# Substitutions in a nanobody against a carboxypeptidase regulatory-like domain

The target is a carboxypeptidase regulatory-like domain-containing protein from a Gemmatimonadota bacterium, possibly just one domain of it. The site is a set of strands and their neighboring loops.

Target sequence: MIRVRFLLGIQLALSLPSVLACDDFFTEDLATGPVMCTKDMRAGIVLTVVDEVTGNPALSGSTITLQDQSYVETLPQGSSAGAWERKGNYDIIISHPDYLTWLRQNVLVTADECHVHTVEIEAKLKKRT

Starting nanobody: QVQLQESGGGLVQPGGSLRLSCAASGRTYRTDVMGWFRQAPGKGREFVASIVRLTGSTDYTDSVKGRFTISRDNAKNTMYLQMNNLKPEDTATYYCARNVGYGSVDEPKNYDHWGQGTQVTVSS

Here is the predicted structure of the unmutated complex.
């Protein structure tokens, strides 16, 4: 009885296969052959904000808000780029203490399987009188 | 689809006050800009004030700064214009309007819906 159990103990070596499941072996980049995407982030919207009369830059002091339905994004102060890697149909609002509020609606941001296609928008702001 | 109805106009003495209301019906979006314009006889529509419904940001024409205050109640879908220290030159038909297009808030061409107007008359 003990000798048979000792011989069956040799069959316990079957537990070794778990080491063969190394995660490096199954990287999806190698196994699938899909299009390889760059890891850089791309803006969905890039704004050029200028004075309507002079053409001078007016981005400094601007507050820029993007909205796609319930999604609302306020750009960091001094930034003119947003909707990073996010498709949508955006409304754009620009406020500035020296300029009248500016609005652009229905800015469609599309993407392929890797990145959004950047939409460039020029905003010509009118000075307060 | 959207309908705008002004109310609160009337006859007032110089230095007096009025509060205009603009009730919107139908579909509204948080991104729209609501504006007040006024038109005196023989003149074009003049920008008075606007408010961004999403952010609450406001703009005023210079002649009304410090005297007029635009506000909104998003729950009631209503915009208001509080007009204080009224002057004879404020006499006009006042229109509310909605900008859902693009461009600067002071341009009447950028507004796609208009109310029928309410008369404000300032005279002694």
């Amino acid at each position: 009885m003990i000798r048979v159990r000792f011989l069956l103990g040799i069959q316990l070596a079957l537990s070794l296969p778990s080491v063969l499941a190394c995660d490096d072996f199954f990287t999806e980049d190698l196994a699938t052959g899909p299009v390889m995407c760059t890891k850089d982030m791309r803006a969905g919207i890039v704004l050029t904000v200028v004075d309507e009369v002079t053409g001078n830059p007016a981005l400094s002091g601007s507050t820029i808000t993007l909205q796609d339905q319930s999604y609302v994004e306020t750009l960091p102060q001094g930034s003119s780029a947003g909707a990073w890697e996010r498709k949508g149909n955006y409304d754009i609002i620009i406020s500035h203490p020296d300029y009248l509020t500016w609005l652009r609606q229905n800015v469609l941001v599309t993407a392929d399987e890797c990145h959004v296609h950047t939409v460039e928008i020029e905003a010509k702001l009118k000075k307060r009188t | 689809q959207v309908q705008l109805q002004e109310s609160g106009g009337g006859l007032v003495q110089p230095g007096g006050s009025l509060r205009l209301s603009c009730a919107a019906s139908g579909r509204t979006y948080r991104t729209d800009v609501m504006g007040w314009f006024r038109q005196a006889p023989g003149k074009g529509r003049e920008f008075v004030a606007s408010i961004v419904r999403l952010t609450g940001s406001t703009d005023y024409t210079d002649s009304v700064k410090g005297r007029f205050t635009i506000s909104r109640d998003n729950a009631k879908n209503t915009m208001y214009l509080q007009m204080n220290n009224l002057k004879p030159e404020d006499t006009a038909t006042y229109y509310c309007a909605r900008n859902v297009g693009y461009g600067s808030v002071d341009e009447p061409k950028n507004y796609d819906h208009w109310g029928q107007g309410t008369q404000v008359t300032v005279s002694s």

The strands contribute target residues including Gln67, Ile93, Ser95 and Leu103, while the loops supply Leu100, Thr101, Lys126 and Arg128. Numbering is sequential along each chain rather than following an antibody scheme.

All structures and outcomes here are model predictions, not experimental measurements. Each step alters the baseline, the best design so far.

## Ser57 to Asp

Problem: In the binder's CDR2, Ser57 hydrogen-bonds to target Ser95. What does aspartate do here?

Solution: It brings a predicted gain and joins the baseline. Asp57 bonds to the same serine. A carboxylate may be the better acceptor, but the contacts alone do not explain the improvement.

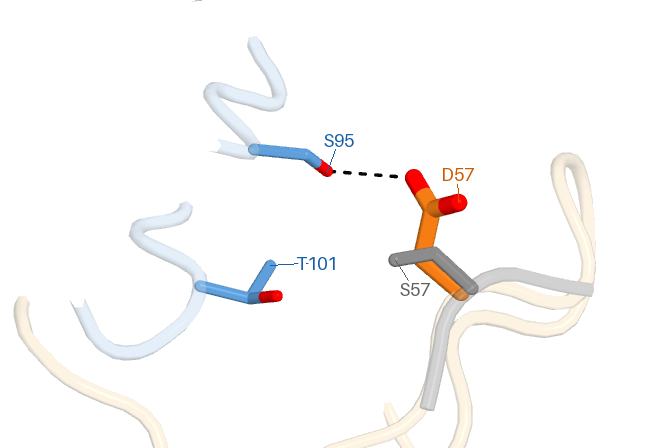
Ser57 to Asp beside target Ser95 and Thr101, with the old side chain gray, the new one orange and target residues blue. Each close-up shows one of several predicted models, with close polar atoms joined by dashes; only those that persist from model to model count as bonds in the text.

## Asp59 to Leu

Problem: CDR2's Asp59 lies against target Leu100, hydrogen-bonds to Thr101 and its backbone, and forms a salt bridge with Arg128. How does leucine compare?

Solution: The predicted loss is large, so Asp59 stays. The model cannot place this variant reliably, probably because leucine supplies neither the hydrogen bonds nor the charge.

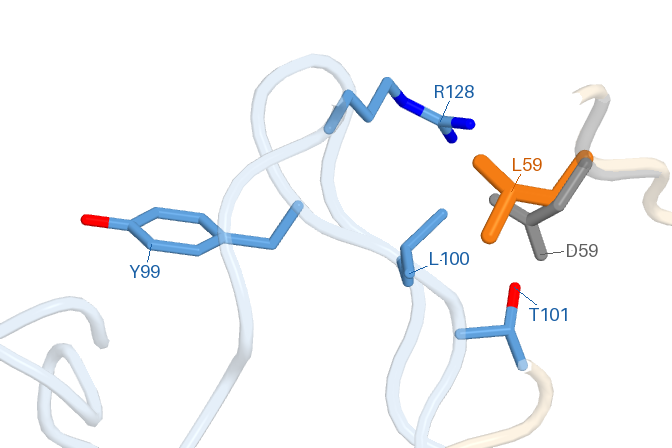
Asp59 to Leu, overlaid on the earlier pose, with target Tyr99, Leu100, Thr101 and Arg128.

## Tyr29 to Phe, Val33 to Ala, Val100 to Ile

Problem: In CDR1, Tyr29 has no consistent contact and Val33 rests on target Leu103. CDR3's Val100 grazes target Gln105. What follows from changing all three?

Solution: The design is more likely to bind, by the model, and all three carry forward. Phe29 still lacks a consistent contact, Ala33 only brushes Leu103, and Ile100 grazes Gln105. Binder Thr55 newly meets target Ile93, suggesting a subtle repositioning, but no single substitution can take the credit.

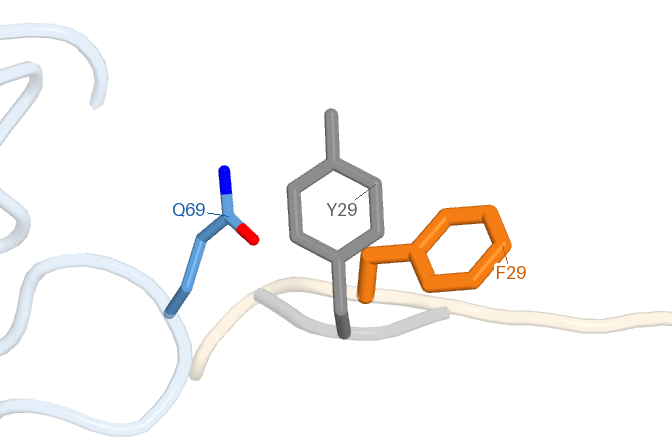
Tyr29 to Phe, shown with target Gln69.

## Tyr102 to Gly

Problem: CDR3's Tyr102 leans on target Arg104 and makes a backbone hydrogen bond with target Leu103. What happens without its side chain?

Solution: A predicted gain results, and Gly102 enters the baseline. The Arg104 contact and a few CDR1 contacts go, but the backbone bond survives. Binder Asn99 adds a backbone bond to target Gln105, and binder Val105 reaches Leu103. Glycine's flexibility may let the loop settle along the strand.

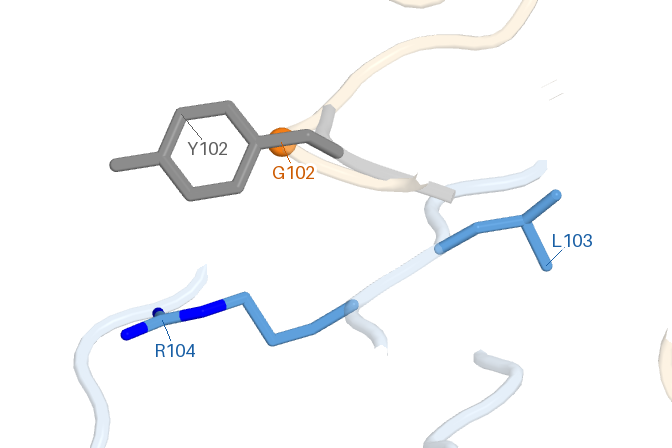
Tyr102 to Gly, with target Leu103 and Arg104.

## Asp106 to Leu

Problem: CDR3's Asp106 touches target Leu100 and Lys126, forming a salt bridge with the lysine. How does a hydrophobic replacement fare?

Solution: It is far less likely to bind, by the model, and is dropped. Leucine touches both residues but cannot make the salt bridge, suggesting that charge matters beyond packing.

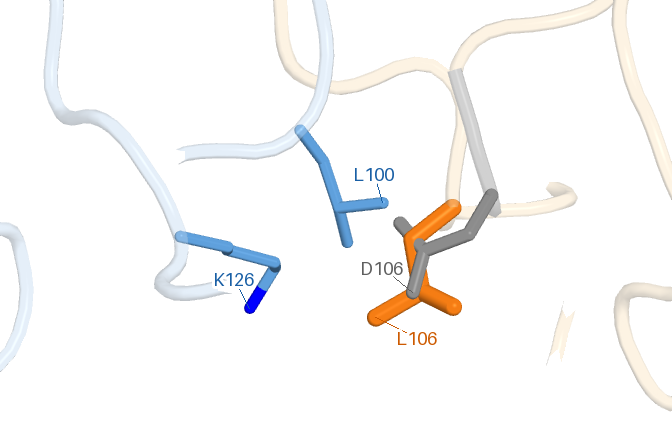
Asp106 to Leu, with target Leu100 and Lys126.

## Ser104 to Lys

Problem: CDR3's Ser104 sits against target Lys126. What does a long, positive side chain change?

Solution: The baseline stands, as lysine brings a large predicted loss. It gains a salt bridge to target Glu52, but binder Asn99, Gly102 and Val105 lose their contacts with target Leu103. The extra bulk probably displaces the loop.

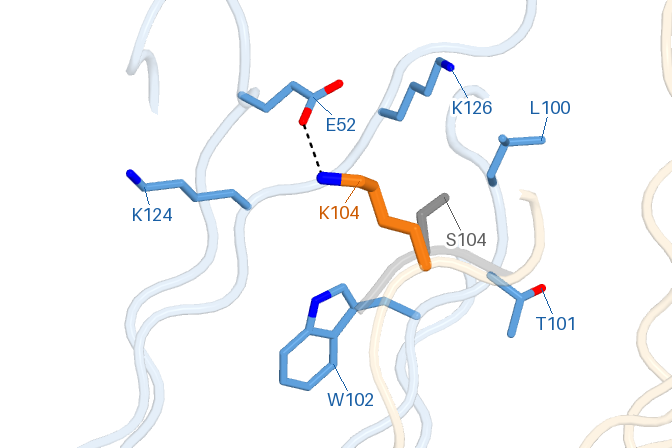
Ser104 to Lys, with target residues including Glu52, Trp102 and Lys126.

## Leu54 to Asp, Thr55 to Val, Gly101 to His

Problem: In CDR2, Leu54 covers target Gln67, Val72 and Ile93, and Thr55 meets Thr65 and Ile93. CDR3's Gly101 skims target Leu103, Arg104 and Gln105. How does the combination do?

Solution: It suffers a large predicted loss and is discarded. Asp54 and Val55 hold no consistent contacts, His101 only skims Arg104 and Gln105, and binder Gly102 loses its backbone bond. Placing a charge at a hydrophobic patch may contribute, but the effects cannot be separated.

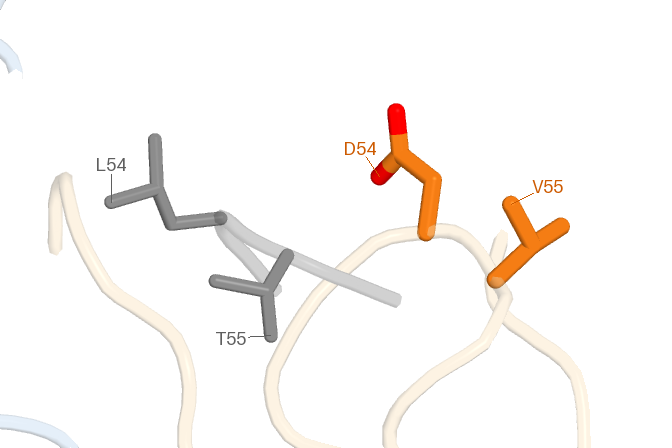
Leu54 to Asp and Thr55 to Val, with the old binder overlaid on the new pose and no target residue near enough to draw.

## Arg30 to Ser

Problem: CDR1's Arg30 makes only glancing contact with target Gln67. Does shortening it matter?

Solution: By the model, the variant is less likely to bind, so arginine remains. Serine makes the same glancing contact, leaving the loss unexplained.

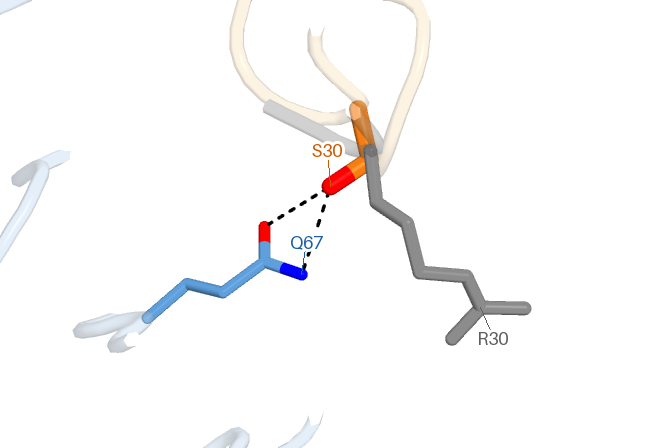
Arg30 to Ser, with target Gln67.

## Ser104 to Asp

Problem: Binder Ser104 adjoins target Lys126. What does a negative charge do here?

Solution: Another large predicted loss leaves serine in place. Asp104 touches Lys126 but lies near the like-charged target Glu52. Repulsion may contribute, yet the same Leu103 contacts vanish as with lysine, pointing to size or loop shape.

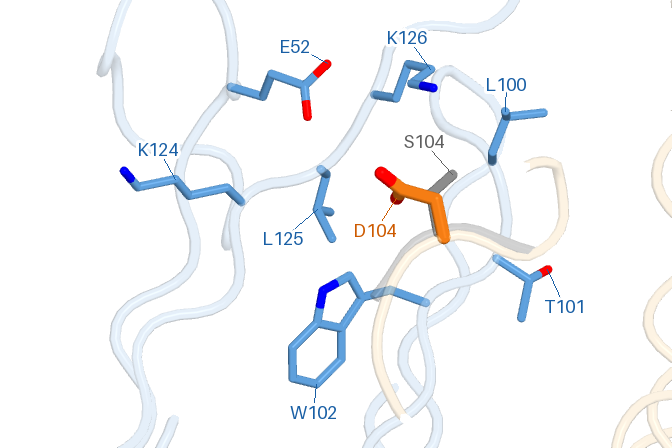
Ser104 to Asp, with target residues including Glu52, Lys124 and Lys126.

## Asp59 to Phe, Asn99 to Tyr, Gly103 to Leu

Problem: Binder Asp59 engages target Leu100, Thr101 and Arg128. In CDR3, Asn99 contacts target Leu103 and Gln105, while Gly103 bonds backbone to backbone with Leu103. What comes of enlarging all three?

Solution: The variant is much less likely to bind, by the model, and none is kept. No dependable placement emerges. Losing Asp59 could suffice, as its leucine replacement suggests, so the other substitutions cannot be judged.

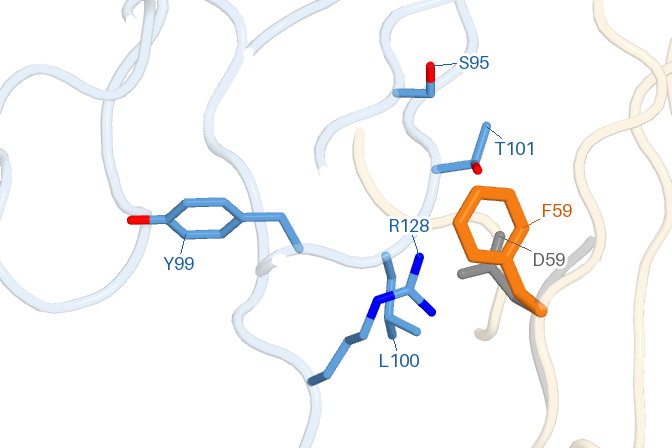
Asp59 to Phe, overlaid on the earlier pose, with target residues including Thr101 and Arg128.

## Leu54 to Asn

Problem: Binder Leu54 lies across target Gln67, Val72 and Ile93. How does a polar residue of similar size compare?

Solution: It gives a predicted loss, and leucine stays. Asn54 hydrogen-bonds to Gln67 but gives up the packing, which apparently counts for more beside valine and isoleucine.

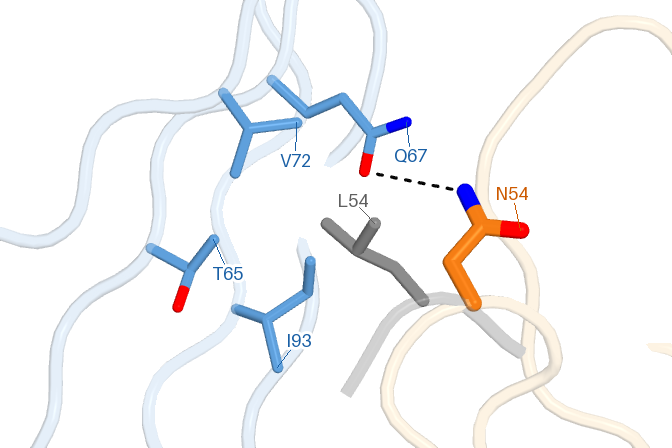
Leu54 to Asn, with target Thr65, Gln67, Val72 and Ile93.

## Thr31 to Val

Problem: CDR1's Thr31 touches and hydrogen-bonds to target Gln67 and Asp91. What if a methyl replaces its hydroxyl?

Solution: The prediction is essentially unchanged, and the baseline keeps threonine. Val31 has no consistent contact, while binder Arg30 gains a hydrogen bond to target Asn106. Either that compensates or Thr31 contributes little.

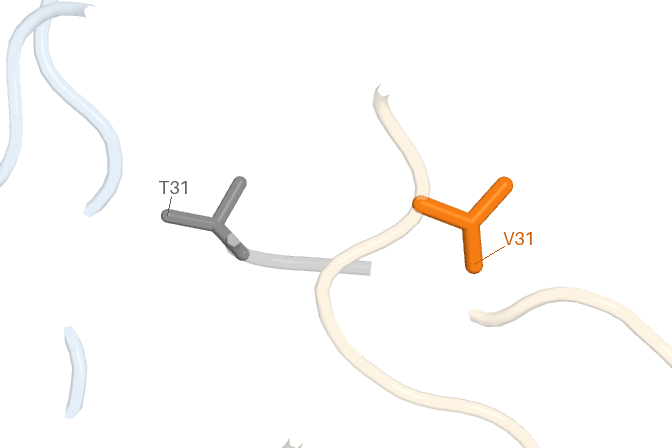
Thr31 to Val, with the old binder overlaid on the new pose and no target residue near enough to draw.

## Ser104 to Leu

Problem: Binder Ser104 rests on target Lys126. How does an uncharged, hydrophobic side chain fare?

Solution: Leucine is rejected with a large predicted loss. It adds contacts with target Trp102 and Leu125, but binder Asn99 and Gly102 lose their backbone bonds to the strand. With positive, negative and neutral replacements all losing, serine's small size seems the likeliest requirement.

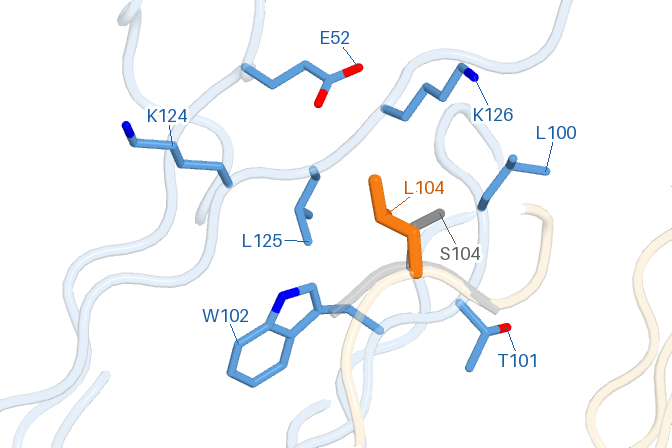
Ser104 to Leu, with target residues including Trp102, Leu125 and Lys126.

## Val105 to Phe

Problem: CDR3's Val105 nestles against target Thr101 and Leu103 and shares a backbone hydrogen bond with Thr101. What does an aromatic ring do?

Solution: The model rates binding far less likely, so valine remains. The variant finds no reliable position, perhaps because the ring crowds the backbone pairing.

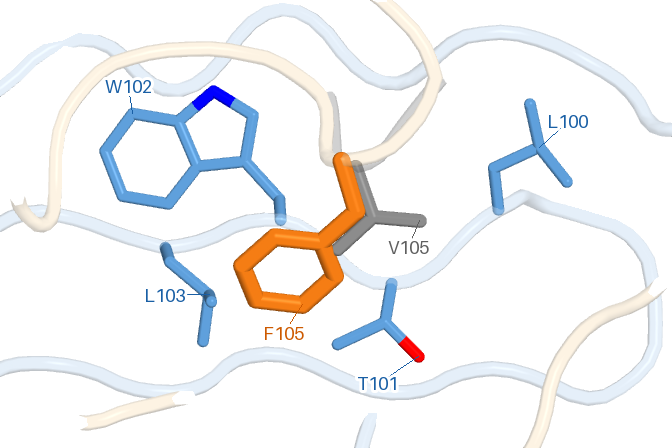
Val105 to Phe, overlaid on the earlier pose, with target Leu100, Thr101, Trp102 and Leu103.

## Val105 to Leu

Problem: Binder Val105 contacts target Thr101 and Leu103. What about adding just one carbon?

Solution: This too is a large predicted loss and is set aside. Placement is again uncertain. Both results suggest a tight space, or a need for valine's beta branching, which favors an extended backbone.

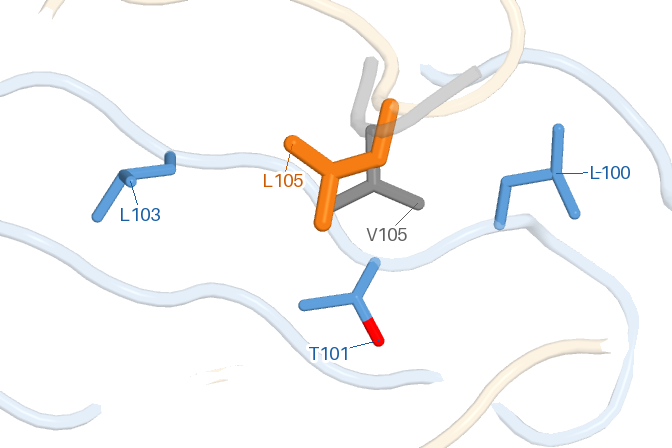
Val105 to Leu, with target Leu100, Thr101 and Leu103.

## Asp106 to Asn

Problem: Binder Asp106 touches target Leu100 and pairs with Lys126. What happens when its shape stays but its charge goes?

Solution: The baseline holds, with a predicted loss milder than leucine's. Asparagine keeps the Leu100 contact but loses Lys126. Both replacements remove the salt bridge, supporting its importance, while polarity or shape may soften this loss.

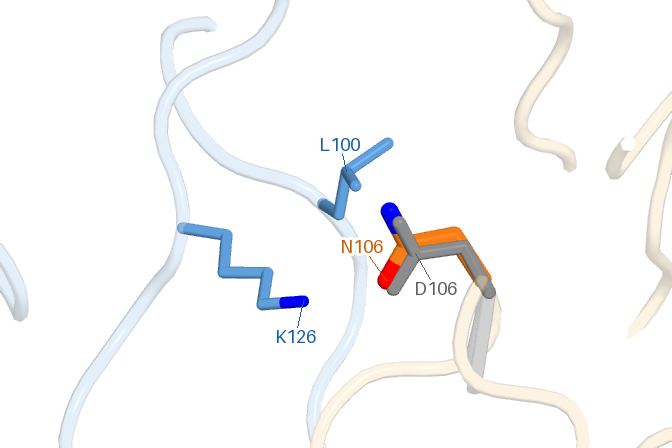
Asp106 to Asn, with target Leu100 and Lys126.

## The resulting design

The best design carries Tyr29 to Phe, Val33 to Ala, Ser57 to Asp, Val100 to Ile and Tyr102 to Gly. It shows a large predicted gain over the start, with a confidently modelled interface.

Final sequence: QVQLQESGGGLVQPGGSLRLSCAASGRTFRTDAMGWFRQAPGKGREFVASIVRLTGDTDYTDSVKGRFTISRDNAKNTMYLQMNNLKPEDTATYYCARNIGGGSVDEPKNYDHWGQGTQVTVSS

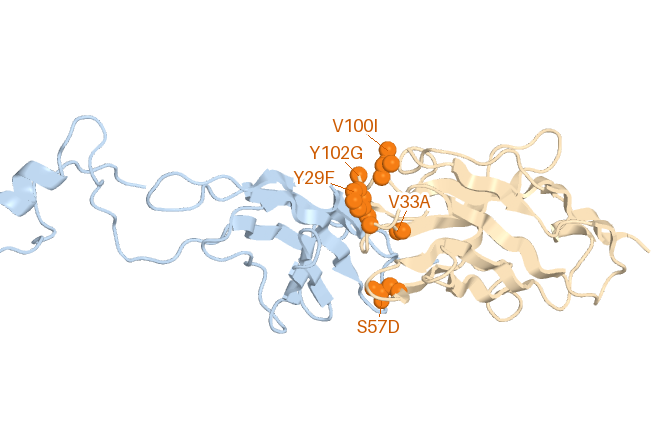
The final complex, with the target pale blue, the binder pale orange and substituted side chains as orange spheres.

## What this target wants

The predictions favor a compact CDR3 whose backbone pairs with target Thr101 and Leu103, with glycine at binder position 102, a small serine at 104 and valine at 105. They favor aspartates at binder positions 59 and 106, facing target Arg128 and Lys126, and at 57, beside target Ser95. Binder Leu54 supplies hydrophobic cover for target Val72 and Ile93. Arginine is preferred to serine at binder position 30, for unclear reasons, while 31 tolerates valine.

The predictions argue against neutralizing binder Asp59 or Asp106, making position 54 polar, or enlarging 104 or 105, even where a bigger side chain offers new contacts.